The starting design is an 83-residue minibinder with three helices, and it finds no well-defined seat on its target, glycerol-3-phosphate cytidylyltransferase from Sulfitobacter. Every structure and binding effect described here is computed rather than measured.

Target sequence: MQPSRKPRVVLTYGTFDLFHHGHVNLLRRLADLGTELIVGCSTDAFNQIKGKQCVMSYEQRRTILESCRYVDRVIPEDTWEQKRCDIVNYNVSTFAMGDDWTGKFDDLQDIAQVLYLPRTPEVSTTELRAQIGDRERRAMGR

Starting binder: QPKIPPTPEVLKKIRRGIEKDFEEHVKELIKKYEKKNGGKLTEEEKEEIREKERKRVRKLYRKVDEKRGYTEEQIEFFLSALE

Folding the sequences together gives this model.
């Protein structure tokens, strides 16, 4: 007889630009927290509001995330206020983020469990962007 | 898109969240300008940046909130968080 398991929806948010194995490791750990992982992926419009530029479009980032075996659903992240609404509307049990966000979402504890997970230290989108910029400067300086 | 319950308590929590996120956004923008320019900004310069950013964000944010199906009254309440 299989044990009964209560549904446990996990929600996270991120940009996931230049998708890499550090993203995969984070998403795997997030998926292990529950029975369904929902990822809120920042839209290009919301990144414009935040003053953030991505190498990849929202549609490209969404397509990659939807192909990741640990991700059950991708939803757009369009606004700052959305997180509270999404937790309620998707019956989220656990809201989890990487630990560089520690403390930033503690006000959501009234409606969900809030967790902060360690990051993979070897890779970041920021470092990848810097490496690309350095190569372009070296090529121009030749 | 899922709709949220429209209780006054929920709306106030949403507005407070927007306020916090916007203030953090402006703080980070100011740090970025100070790093790029190599010096501290005056309080007057910071307020000018905040006001310009408020107008820009308000315009973009309204379009996004309209797409999500909030009423005009709800949108104006949320945008008041940007002051």
């Amino acid at each position: 007889m299989q044990p009964s398991r209560k549904p446990r929806v996990v929600l996270t948010y991120g940009t996931f630009d230049l998708f890499h194995h550090g993203h995969v490791n984070l998403l795997r750990r997030l998926a292990d927290l529950g029975t369904e992982l929902i990822v809120g992926c920042s839209t290009d419009a919301f990144n414009q509001i935040k003053g953030k530029q991505c190498v990849m479009s929202y549609e490209q980032r969404r397509t990659i995330l939807e192909s990741c075996r640990y991700v059950d659903r991708v939803i757009p992240e369009d606004t700052w206020e959305q997180k509270r609404c999404d937790i309620v509307n998707y019956n989220v049990s656990t809201f989890a983020m990487g630990d560089d966000w520690t403390g930033k979402f503690d006000d959501l504890q009234d409606i969900a469990q809030v967790l902060y997970l360690p990051r993979t230290p070897e890779v970041s989108t920021t470092e990848l962007r810097a490496q690309i910029g350095d190569r372009e400067r070296r090529a121009m300086g030749r | 898109q899922p709709k949220i319950p429209p209780t006054p308590e929920v709306l106030k929590k949403i507005r407070r969240g927007i306020e916090k996120d916007f203030e953090e956004h402006v703080k980070e923008l100011i740090k970025k300008y100070e790093k790029k320019n190599g010096g501290k900004l005056t309080e007057e310069e910071k307020e000018e940046i905040r006001e310009k950013e408020r107008k820009r964000v308000r315009k973009l944010y309204r379009k996004v909130d309209e797409k999500r199906g909030y009423t005009e009254e709800q949108i104006e309440f949320f945008l008041s968080a940007l002051e």

Each step mutates the parent sequence, meaning the best design so far.

Does K13L, in the binder's first helix, help, hurt or make no difference?

It is predicted to hurt. Leucine replaces a positive charge with a hydrophobic group, but neither version docks reliably, so no contact explains the decline. The parent sequence stands.

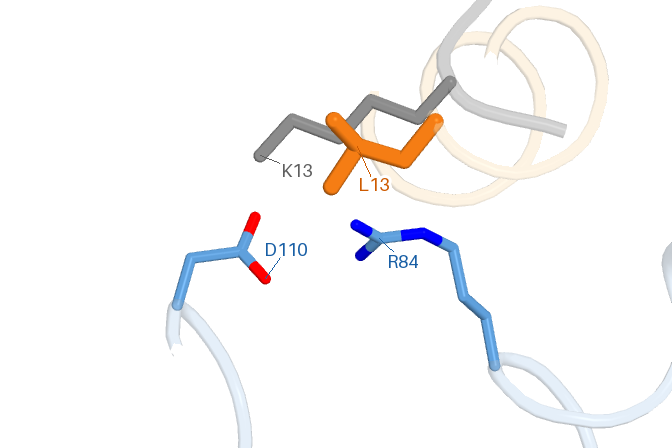
K13L near target R84 and D110, with the old side chain in gray, the new one in orange and target residues in blue. Dashes in these pictures mark polar contacts in a single prediction; a bond that most other predictions lack is treated as absent in the text.

How would binding shift if the binder took on K20G?

It is not expected to shift. Glycine removes a long, charged side chain from the first helix, and the binder's placement stays uncertain. The mutation is not kept.

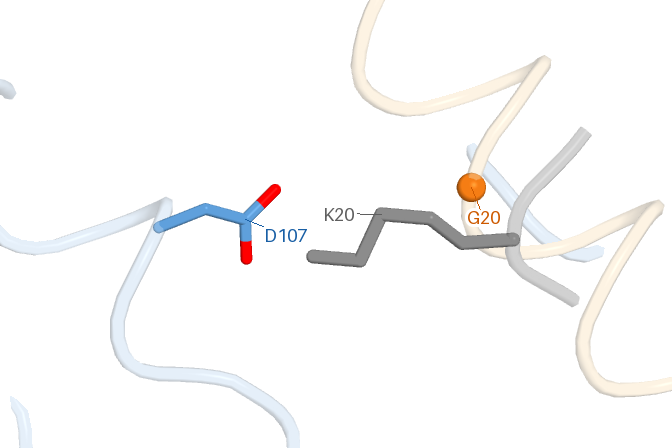
K20G beside target D107.

Do K13L, I18A, E24D and Y61F together make the binder stickier?

No, it is modelled as less sticky, and the set is dropped. The first helix loses a charge and has side chains shortened, while the second loses a hydroxyl. With no settled interface, the blame cannot be apportioned, though K13L also hurts alone.

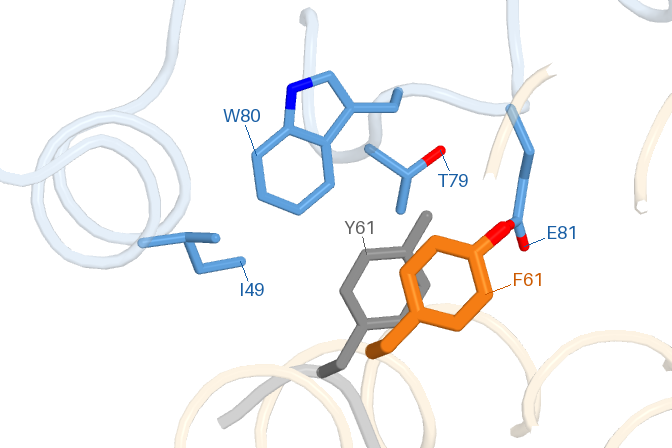
Y61F among target I49, T79, W80 and E81.

If K13R and F22L went in, would the complex be more or less stable?

Less stable, by prediction, so neither is kept. These first-helix mutations preserve a positive charge and exchange an aromatic ring for a smaller hydrophobic group. The docking is too uncertain to supply a reason.

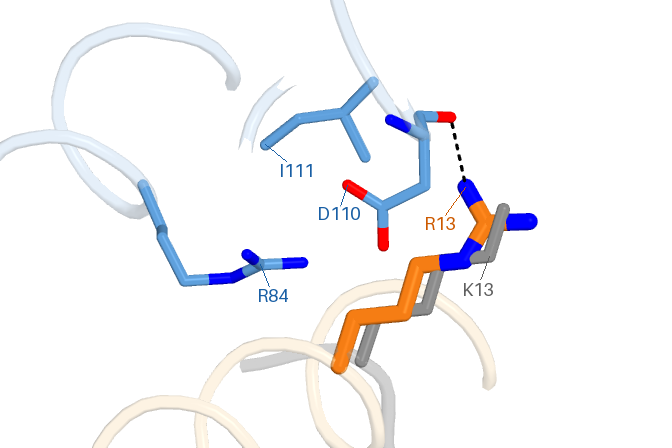
K13R near target R84, D110 and I111, with the old binder laid onto the new pose.

Is I18V helpful, harmful or neutral?

Harmful in the prediction, so the parent sequence remains. Valine keeps isoleucine's branch next to the backbone but is a carbon smaller. This first-helix position may need more reach, though there are no dependable contacts to confirm it.

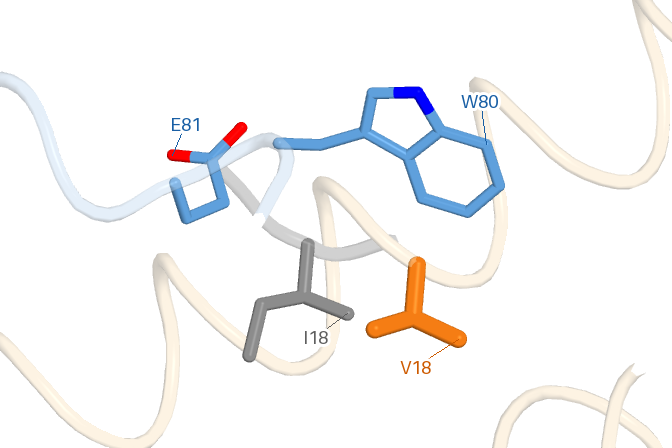
I18V beside target W80 and E81.

How would binding respond to P2L, F22L, E53I and R56E?

It is expected to weaken, and all are discarded. They remove a loop proline and a first-helix aromatic ring, and on the second helix erase one charge and reverse another. The binder still has no clear position, leaving the cause open.

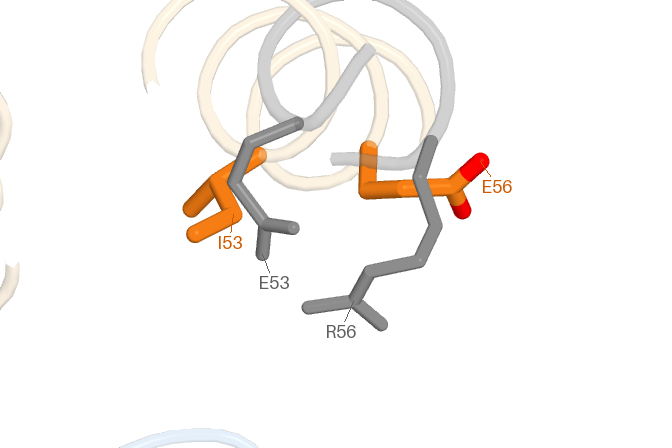
R56E and E53I, with the old binder laid onto the new pose and no target residue near enough to draw.

Do I14L and I18L make the binder stickier?

Yes, it is predicted to be stickier, and it now settles into a defined position. On the first helix, L14 rests against target E81 and L18 against target W80. Leucine is the same size as isoleucine but branches farther from the backbone, which generally suits helices and may fit this surface better. Neither mutation can be credited alone, and both enter the parent sequence.

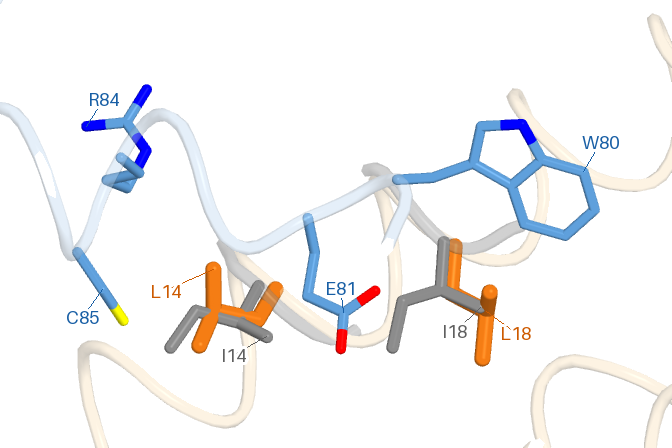
I14L and I18L with target W80, E81, R84 and C85.

With K13E and R56N, would the complex be more or less stable?

Far less stable, as computed, and the pair is rejected. In the parent sequence, K13 only grazes target D110, while R56 on the second helix hydrogen-bonds to the backbone of target Q48 and I49. The variant loses its defined placement. Asparagine may be too short to reach that backbone, and glutamate may repel target D110.

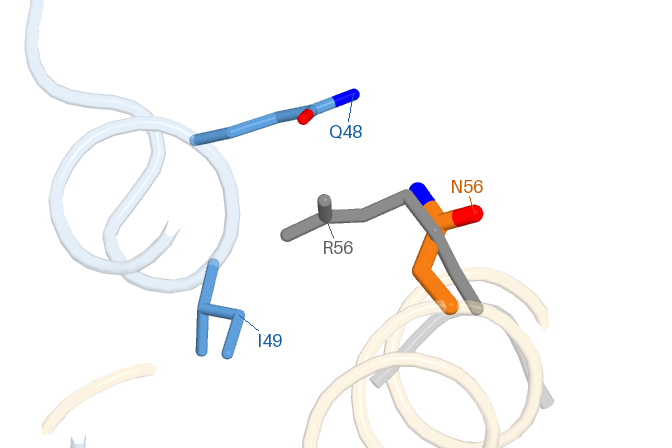
R56N near target Q48 and I49, with the variant laid onto the earlier design's pose.

Does E53K help, hurt or leave things unchanged?

It hurts predicted binding badly and is not kept. E53, on the second helix, has no lasting contact with the target, yet reversing its charge leaves the docking uncertain. Direct contacts do not explain this.

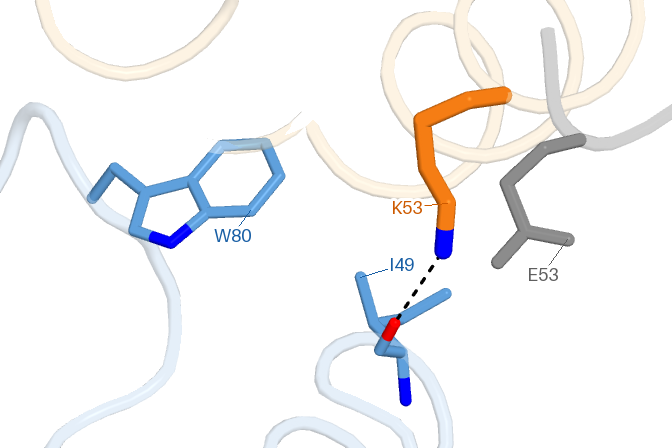
E53K with target I49 and W80.

What would happen to binding with K3R and Y61L?

It is expected to weaken sharply, so the parent sequence stays. K3 lies in a loop without a steady partner, but Y61 on the second helix nestles against target I49, T79, W80 and E81, hydrogen-bonding to E81 and the W80 backbone. The variant no longer docks clearly. Losing tyrosine's ring and hydroxyl is the likelier cause, though it is not tested alone.

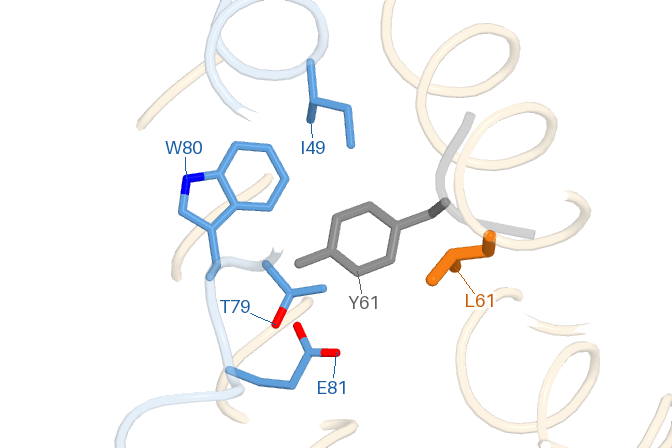
Y61L among target I49, T79, W80 and E81, with the variant laid onto the earlier design's pose.

Is the binder stickier with L14M, L18F, V64W and R68Q?

No, it is modelled as much less sticky, and the set is dropped. Beforehand, L14 and L18 meet target E81 and W80. On the second helix, V64 brushes target I49, D78 and T79, while R68 lies against target T79 and forms a salt bridge with E81. Afterward, no reliable arrangement remains. The large rings may crowd the interface, and glutamine cannot replace arginine's charge.

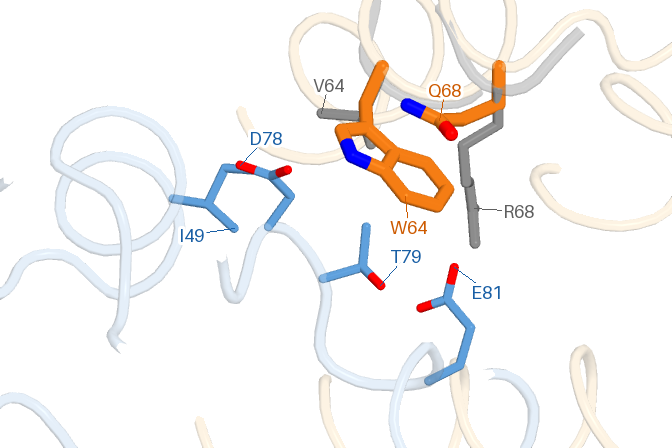
V64W and R68Q near target I49, D78, T79 and E81, with the variant laid onto the earlier design's pose.

If L60Y went in, would the complex gain or lose stability?

It is predicted to lose a great deal, so leucine stays. L60 on the second helix sits against target Q48 and I49, whereas the tyrosine variant has no settled position. The larger ring may be hard to accommodate in this parent sequence.

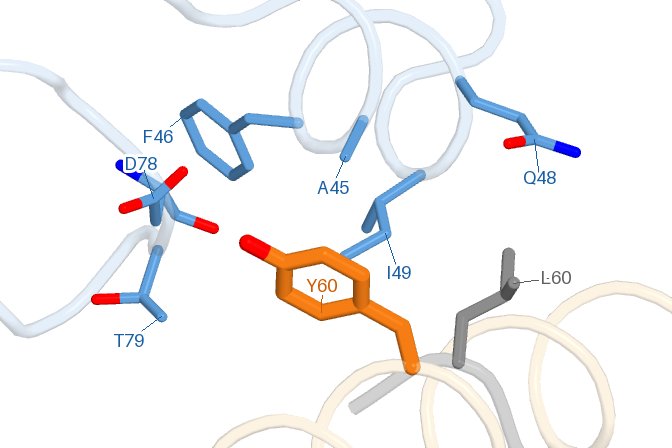
L60Y near target A45, F46, Q48, I49, D78 and T79, with the variant laid onto the earlier design's pose.

Are D21N, E24G, Y61N and F78H together helpful, harmful or neutral?

Very harmful to computed binding, and none is retained. In the parent sequence, D21 touches target W80, E24 forms a salt bridge with target K104, Y61 spans target I49 and T79 through E81, and F78 on the third helix leans on target E81. The variant cannot be placed with confidence. Lost aromatic packing and the missing charge pair could both contribute.

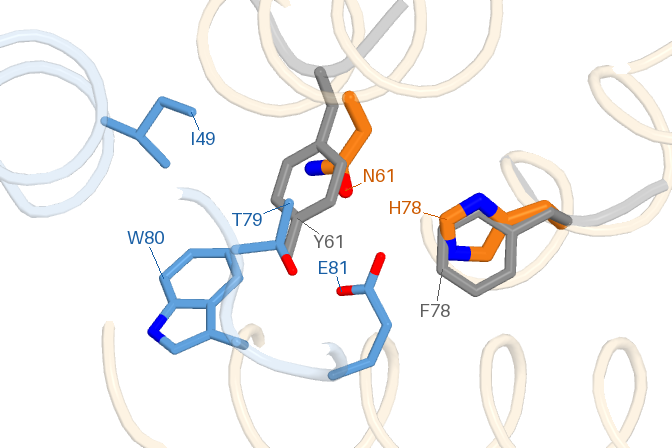
Y61N and F78H near target I49, T79, W80 and E81, with the variant laid onto the earlier design's pose.

How would binding shift with D21G?

It is predicted to strengthen greatly, and G21 joins the parent sequence. Aspartate on the first helix presses against target W80, while glycine scarcely reaches it. Binder F22 now packs against that tryptophan, and binder K20 gains a salt bridge with target D107. Clearing a charged side chain away from the large, mostly nonpolar ring plausibly lets the neighbors fit more closely.

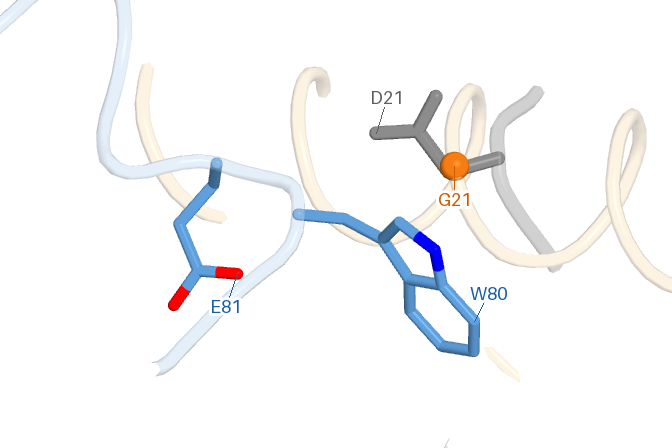
D21G beside target W80 and E81.

Does L60Y make this new parent sequence stickier?

No, it is modelled as about equally sticky and is not adopted. Leucine contacts target Q48 and I49, while tyrosine contacts target A45, F46 and I49 and hydrogen-bonds to the D78 backbone. Binder R56 gains packing against target I49 as binder Y61 loses it, so gains and losses may cancel. The same mutation is very costly with D21 present, so its effect depends on the rest of the binder.

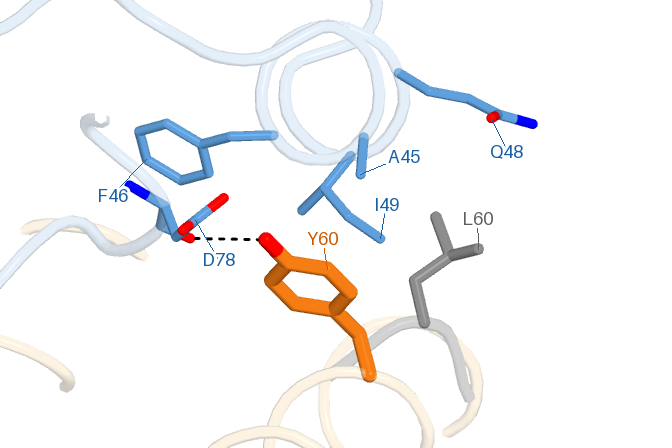
L60Y with target A45, F46, Q48, I49 and D78.

If P6L, L29V, R58E and L60Y went in together, would the complex be more or less stable?

More stable, by prediction, and all are carried forward. Binder positions 6 in a loop, 29 in the first helix and 58 in the second make no persistent target contact before or after. Y60 trades leucine's contact with target Q48 for A45, F46 and D78, keeps I49, and hydrogen-bonds to the D78 backbone.

Elsewhere, binder I4 gains packing against target V88 and a backbone hydrogen bond to N89, and binder L14 reaches target R84. Binder F22 and Y61 lose their packing with target W80 and I49 respectively, and binder R56 loses its hydrogen bond to target Q48. Since L60Y alone is neutral, at least one companion probably contributes indirectly, but none is isolated.

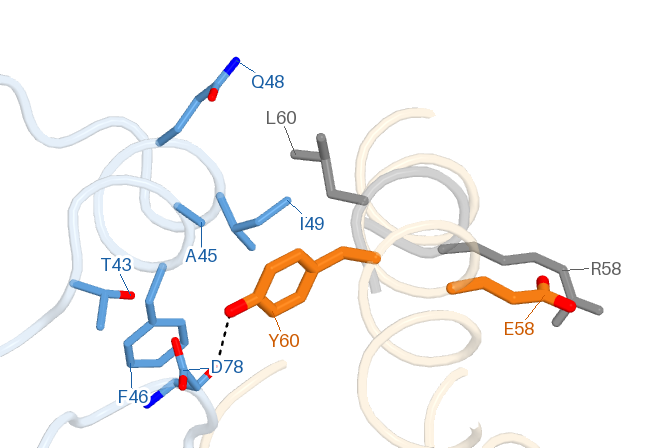
L60Y and R58E with target T43, A45, F46, Q48, I49 and D78.

Which design comes out best overall?

It is this last one, carrying P6L, I14L, I18L, D21G, L29V, R58E and L60Y. It is predicted to bind far better than the start, through a confidently modelled interface.

Final binder: QPKIPLTPEVLKKLRRGLEKGFEEHVKEVIKKYEKKNGGKLTEEEKEEIREKERKRVEKYYRKVDEKRGYTEEQIEFFLSALE

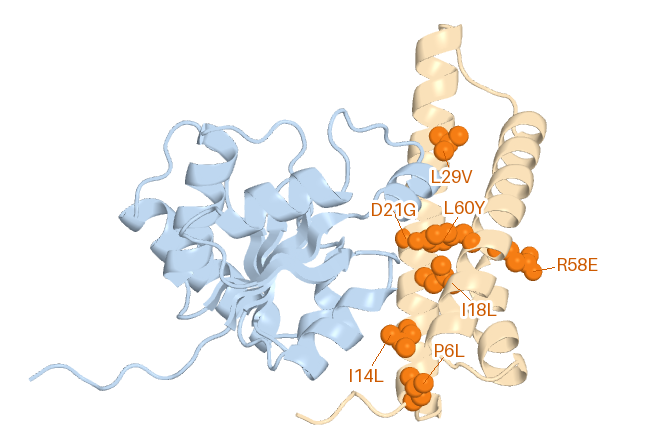
The whole final complex, with the target in pale blue, the binder in pale orange and side chains that differ from the start as orange spheres.

What does this target want from a binder?

The predictions favor hydrophobic packing around target W80 and E81, supplied by binder L14, L18, V57 and F78 with help from H25, while glycine at 21 appears to leave room. They favor tyrosine at binder position 61, where it both packs and hydrogen-bonds. Around that center, binder R68, K20, K13 and E24 pair with the opposite charges of target E81, D107, D110 and K104. Binder R56 reaches the backbone of target I49, and binder I4 covers target C85 and V88. Tyrosine at binder position 60 is tolerated only in the designs that also have G21.

The predictions disfavor lysine at binder position 53 and, in the starting design, leucine at 13 or valine at 18. With less certainty, because the mutations come in groups, they also argue against removing the ring at 61, replacing the arginines at 56 and 68, or putting bulky aromatics at 18 and 64.